Researcher: The target is heat shock protein 15: MRIDKYLWCVRYYKTRNIATEACKKGHIRINGEAAKASKEVFPQDKIQIRKDQITYEIVVNDLPESRVGAKLVDLYRTDNTPPEAFEQAQAQQQAQEYYRKKGEGRPTKKDRRELEQFLENE
The starting design is an antibody Fv: VH: QVQLVQSGAEVKKPGASVKVSCKASGYISFYTPVNWMRQAPGQGLEWMGWIYTSNGFTTYADKFQGRVTFTLDTSISTAYMELSRLRSDDTAVYYCARYKLSDTGFSYWGQGTLVTVSS VL: DVVMTQSPLSLPVTLGQPASISCRSSQSLLLGKDFNMVHWYLQKPGQSPQLLIYLASNRASGVPDRFSGSGSGTDFTLKISRVEAEDVGVYYCMQAKDYPRTFGQGTKLEIK
How does it sit on the target?

Modeller: All structures and binding outcomes here are computed predictions, with no measurement behind them. Residues are numbered sequentially along each chain, not by an antibody scheme. Heavy-chain CDR-H2 sets aromatic rings against target Phe42, Pro43 and Leu63, CDR-H1 hydrogen-bonds to target Glu65, and CDR-H3 reaches target Asp62, Pro64, Glu65 and Tyr76. Light-chain residues gather around target Leu75 and also meet target Gln44 and Asn61.

Researcher: What does light-chain Phe35→Val do?

Modeller: This CDR-L1 ring rests against target Leu72, Asp74 and Leu75. With valine, predicted binding is far weaker, and the antibody cannot be placed reliably. Valine is probably too short to cover the leucines. The starting design remains the current lead.

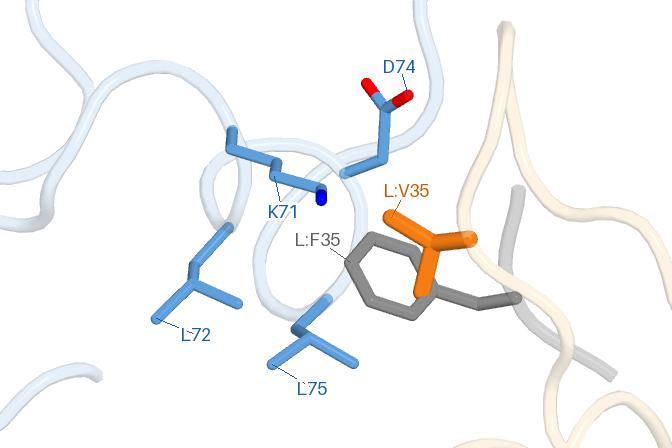
Light-chain Phe35→Val near target Leu72, Asp74 and Leu75, with the old side chain gray, the new one orange and target residues blue. Throughout, dashed lines are the polar contacts of just the one model drawn; a bond that most other predictions lack is treated as absent in the text.

Researcher: And heavy-chain Ser102→Ala?

Modeller: The serine, in CDR-H3, only grazes target Tyr76. The mutant is predicted to bind better and becomes the current lead. Ala102 makes a backbone hydrogen bond to that tyrosine, so a small side chain without a hydroxyl may let the loop settle closer.

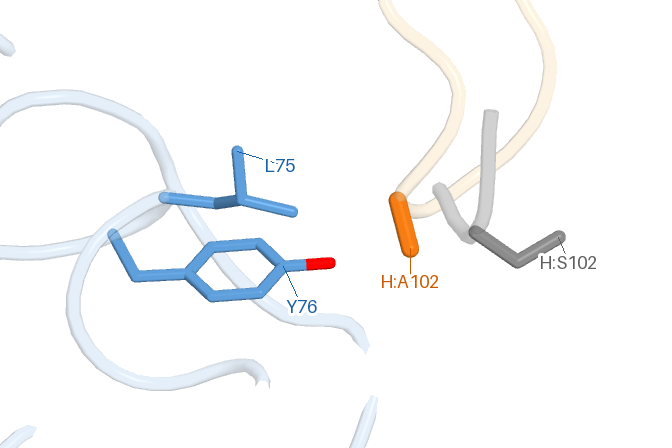
Heavy-chain Ser102→Ala beside target Leu75 and Tyr76.

Researcher: What about heavy-chain Phe57→Lys?

Modeller: Phe57, in CDR-H2, lies against target Phe42 and Pro43. Predicted affinity is about the same, so the current lead stays. Lysine still touches Phe42, though not Pro43, and its hydrocarbon stem may stand in for the ring.

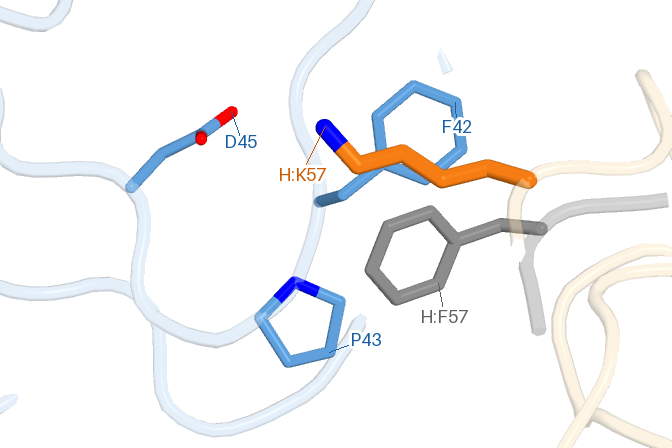
Heavy-chain Phe57→Lys with target Phe42, Pro43 and Asp45.

Researcher: How does heavy-chain Ser29→Lys + light-chain Phe35→Tyr fare?

Modeller: Ser29, in CDR-H1, hydrogen-bonds to target Glu65, while Phe35 covers target Leu72, Asp74 and Leu75. Predicted affinity falls sharply, and neither substitution is kept. No dependable bound arrangement emerges. Lysine might disrupt the hydrogen bond, or tyrosine might bury a hydroxyl among leucines, but their effects cannot be separated.

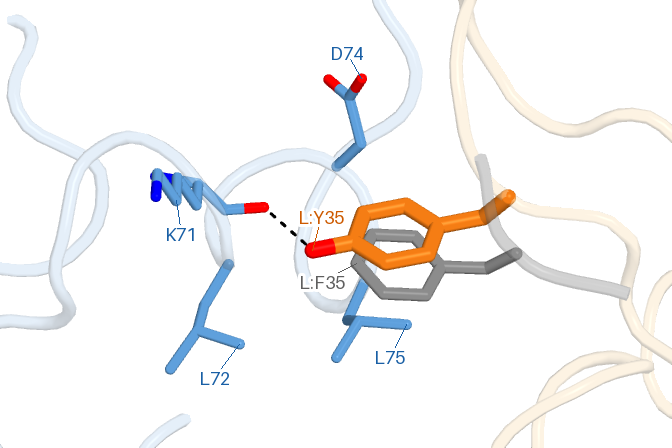
Light-chain Phe35→Tyr with target Leu72, Asp74 and Leu75.

Researcher: What happens with heavy-chain Asp103→Pro?

Modeller: This CDR-H3 aspartate has no lasting contact with the target. Predicted binding is stronger, and Pro103 joins Ala102 in the current lead. Proline nestles against target Leu75 and Tyr76, probably suiting that nonpolar surface better than a charge, and perhaps stiffening the loop.

Elsewhere, heavy-chain Tyr52 gains contact with target Phe42, heavy-chain Ser54 hydrogen-bonds to target Glu40, and light-chain Leu31 reaches target Leu75. Heavy-chain Tyr52 and Tyr99 lose their hydrogen bonds to target Asp62, and heavy-chain Phe57 leaves target Pro43.

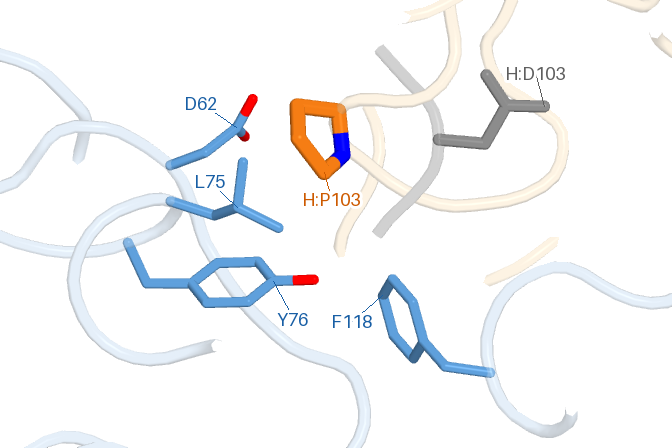
Heavy-chain Asp103→Pro near target Leu75 and Tyr76, with the old binder laid onto the new pose.

Researcher: And light-chain Ser61→Thr?

Modeller: Ser61, in CDR-L2, makes no steady contact with the target. Predicted binding is essentially unchanged, so serine stays. Threonine does not engage the target either, which may be why it matters little, although heavy-chain Tyr31 picks up target Leu63.

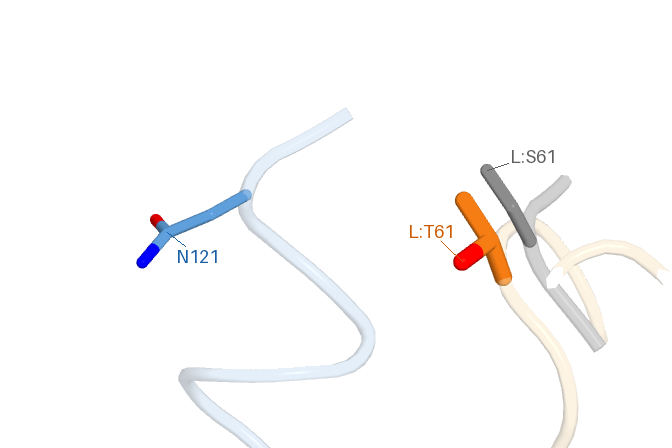
Light-chain Ser61→Thr with target Asn121.

Researcher: What about light-chain Ser61→Lys?

Modeller: Replacing the same unengaged serine is here expected to hurt, and the current lead stands. Lysine finds no steady partner either, so the contacts do not explain the loss.

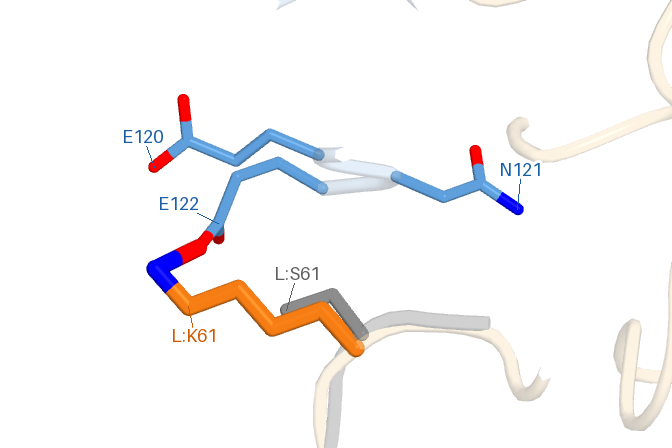
Light-chain Ser61→Lys with target Glu120, Asn121 and Glu122, the old binder overlaid on the new pose.

Researcher: How does heavy-chain Phe57→Ile compare?

Modeller: In the current lead, Phe57 touches target Phe42. The mutant is predicted to bind about equally well and is not carried forward. Isoleucine keeps the contact, again suggesting that this position does not need a ring.

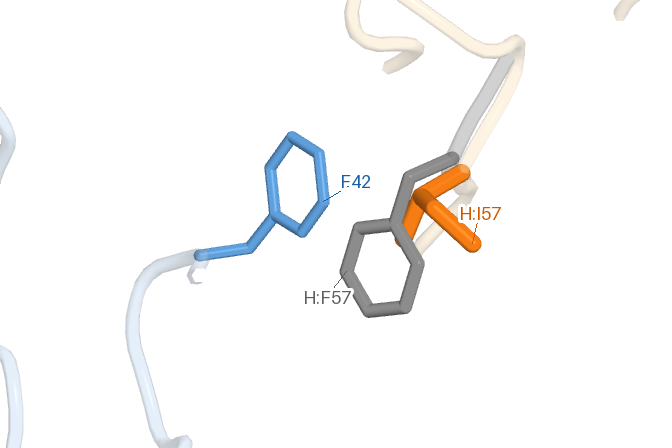
Heavy-chain Phe57→Ile beside target Phe42.

Researcher: And heavy-chain Tyr52→Val, in the same loop?

Modeller: Tyr52 spans target Phe42, Pro43 and Leu63. The mutant is predicted to bind far worse, so tyrosine stays. The antibody's placement becomes uncertain, plausibly because a short, branched side chain cannot bridge those nonpolar residues.

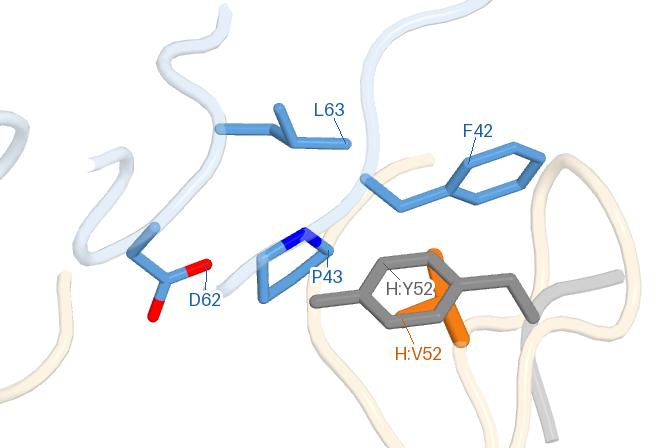
Heavy-chain Tyr52→Val among target Phe42, Pro43, Asp62 and Leu63.

Researcher: What does light-chain Tyr99→Asn do?

Modeller: This CDR-L3 tyrosine leans on target Pro43 and Gln44. Predicted affinity falls, and the substitution is dropped. Asparagine holds no steady contact, probably for lack of reach. Heavy-chain contacts shift too: Trp50 loses target Pro43, Tyr52 loses target Phe42, and Asn55 replaces Ser54 in hydrogen-bonding to target Glu40. The ring may therefore help seat CDR-H2.

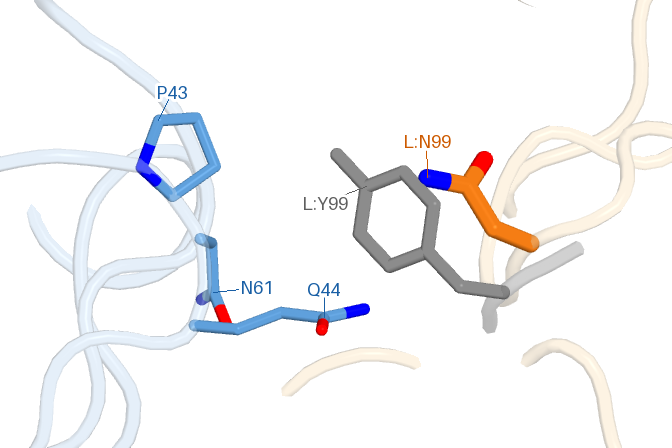
Light-chain Tyr99→Asn with target Pro43, Gln44 and Asn61.

Researcher: What about heavy-chain Ala102→Arg?

Modeller: Ala102 now sits against target Asp62 and keeps its backbone hydrogen bond to target Tyr76. Predicted binding is much weaker, so alanine stays. Arginine merely brushes both residues, suggesting that it is too bulky for the loop to sit close.

Heavy-chain Tyr31 and Ser54 lose their hydrogen bonds to target Lys5 and Glu40, respectively. Heavy-chain Tyr52 trades target Phe42 for a hydrogen bond to target Asp62, and light-chain Met37 gains target Leu75.

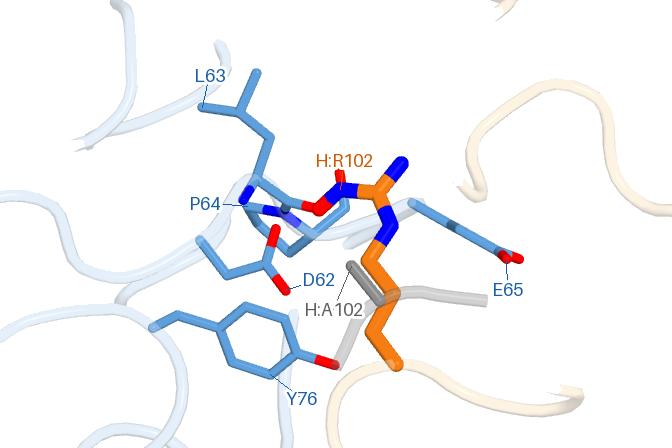
Heavy-chain Ala102→Arg near target Asp62, Leu63 and Tyr76.

Researcher: How does heavy-chain Asn55→Ala + Phe57→Lys fare?

Modeller: Both CDR-H2 residues touch target Phe42. Predicted affinity rises, and the pair enters the current lead. Ala55 and Lys57 still touch Phe42, so the contacts offer no clear reason. Removing a polar amide beside that ring may help, since Lys57 alone changes little in an earlier lead. But Ala55 never appears alone, so the credit goes to the pair.

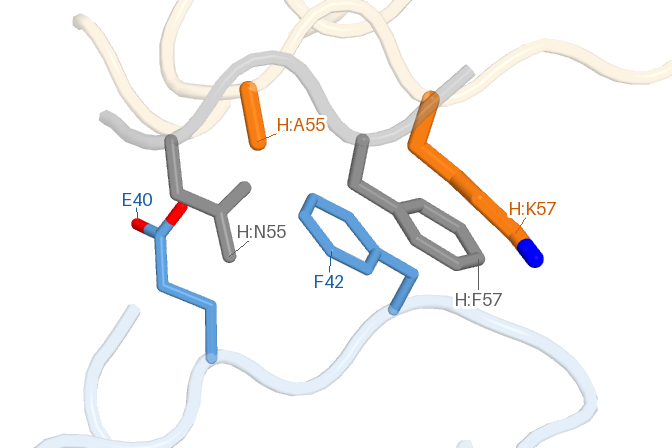
Heavy-chain Asn55→Ala + Phe57→Lys beside target Glu40 and Phe42.

Researcher: And heavy-chain Ala102→Lys?

Modeller: Alanine still meets target Asp62 and has its backbone hydrogen bond to target Tyr76. The substitution is expected to hurt and is not kept. Lysine only skims Tyr76, while heavy-chain Pro103 and light-chain Leu31 come away from target Leu75. Light-chain Met37 gains that leucine, and heavy-chain Tyr52 and Tyr99 regain hydrogen bonds to Asp62, apparently without compensating. As with arginine, size seems to outweigh any attraction to the aspartate.

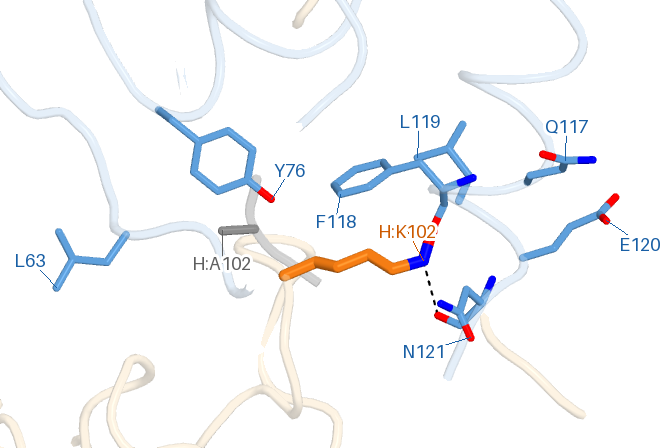
Heavy-chain Ala102→Lys with target Leu63, Tyr76, Phe118 and Leu119.

Researcher: What happens with heavy-chain Leu101→Ile?

Modeller: This CDR-H3 leucine lies against target Glu65, Phe118 and Leu119. Predicted affinity holds roughly level, and the current lead keeps leucine. Isoleucine meets the same residues, probably because it offers similar nonpolar bulk.

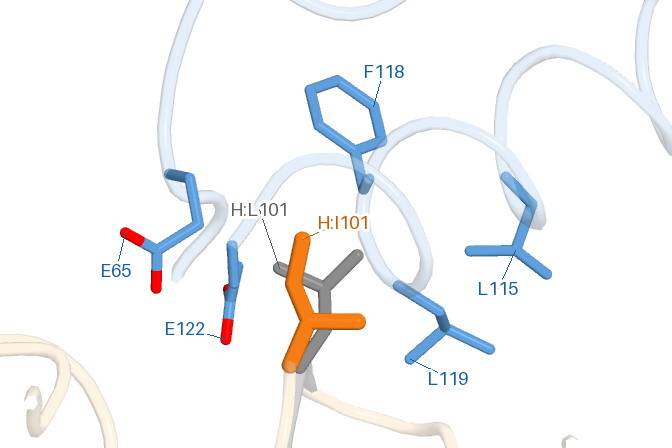
Heavy-chain Leu101→Ile among target Glu65, Phe118 and Leu119.

Researcher: Which design comes out best overall?

Modeller: The one carrying heavy-chain Asn55→Ala + Phe57→Lys + Ser102→Ala + Asp103→Pro. It is predicted to bind far better than the start, with a confidently modelled interface. Its sequence is: VH: QVQLVQSGAEVKKPGASVKVSCKASGYISFYTPVNWMRQAPGQGLEWMGWIYTSAGKTTYADKFQGRVTFTLDTSISTAYMELSRLRSDDTAVYYCARYKLAPTGFSYWGQGTLVTVSS VL: DVVMTQSPLSLPVTLGQPASISCRSSQSLLLGKDFNMVHWYLQKPGQSPQLLIYLASNRASGVPDRFSGSGSGTDFTLKISRVEAEDVGVYYCMQAKDYPRTFGQGTKLEIK

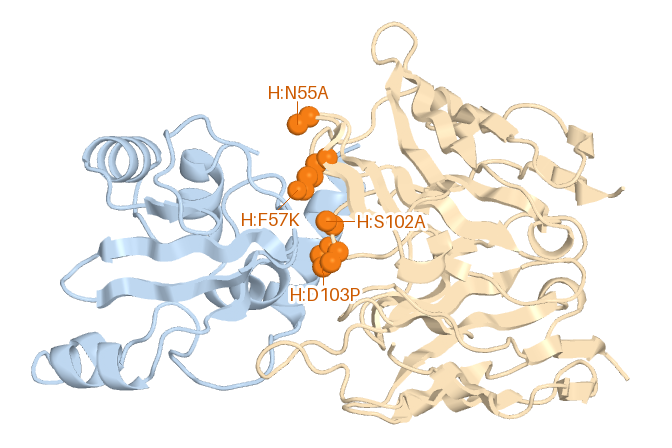
The whole final complex, with the target pale blue, the binder pale orange and side chains that differ from the start as orange spheres.

Researcher: So what does this target want from a binder?

Modeller: The predictions favor aromatic cover for its nonpolar patches: light-chain Phe35 over target Leu72 and Leu75, and heavy-chain Tyr52 over target Phe42, Pro43 and Leu63, supported by light-chain Tyr99 at target Gln44. In heavy-chain CDR-H3, they favor leucine or isoleucine at 101 against target Phe118 and Leu119, a small alanine at 102 for the backbone hydrogen bond to target Tyr76, and proline at 103 against target Leu75 and Tyr76.

Heavy-chain position 57 tolerates phenylalanine, isoleucine or lysine, with Ala55 and Lys57 favored together. Heavy-chain Ser29, Tyr31 and Ser54 supply hydrogen bonds, though their individual worth is unknown. The predictions argue against shrinking the key aromatics, combining heavy-chain Lys29 with light-chain Tyr35, placing lysine at light-chain 61, or putting a long, positively charged side chain at heavy-chain 102.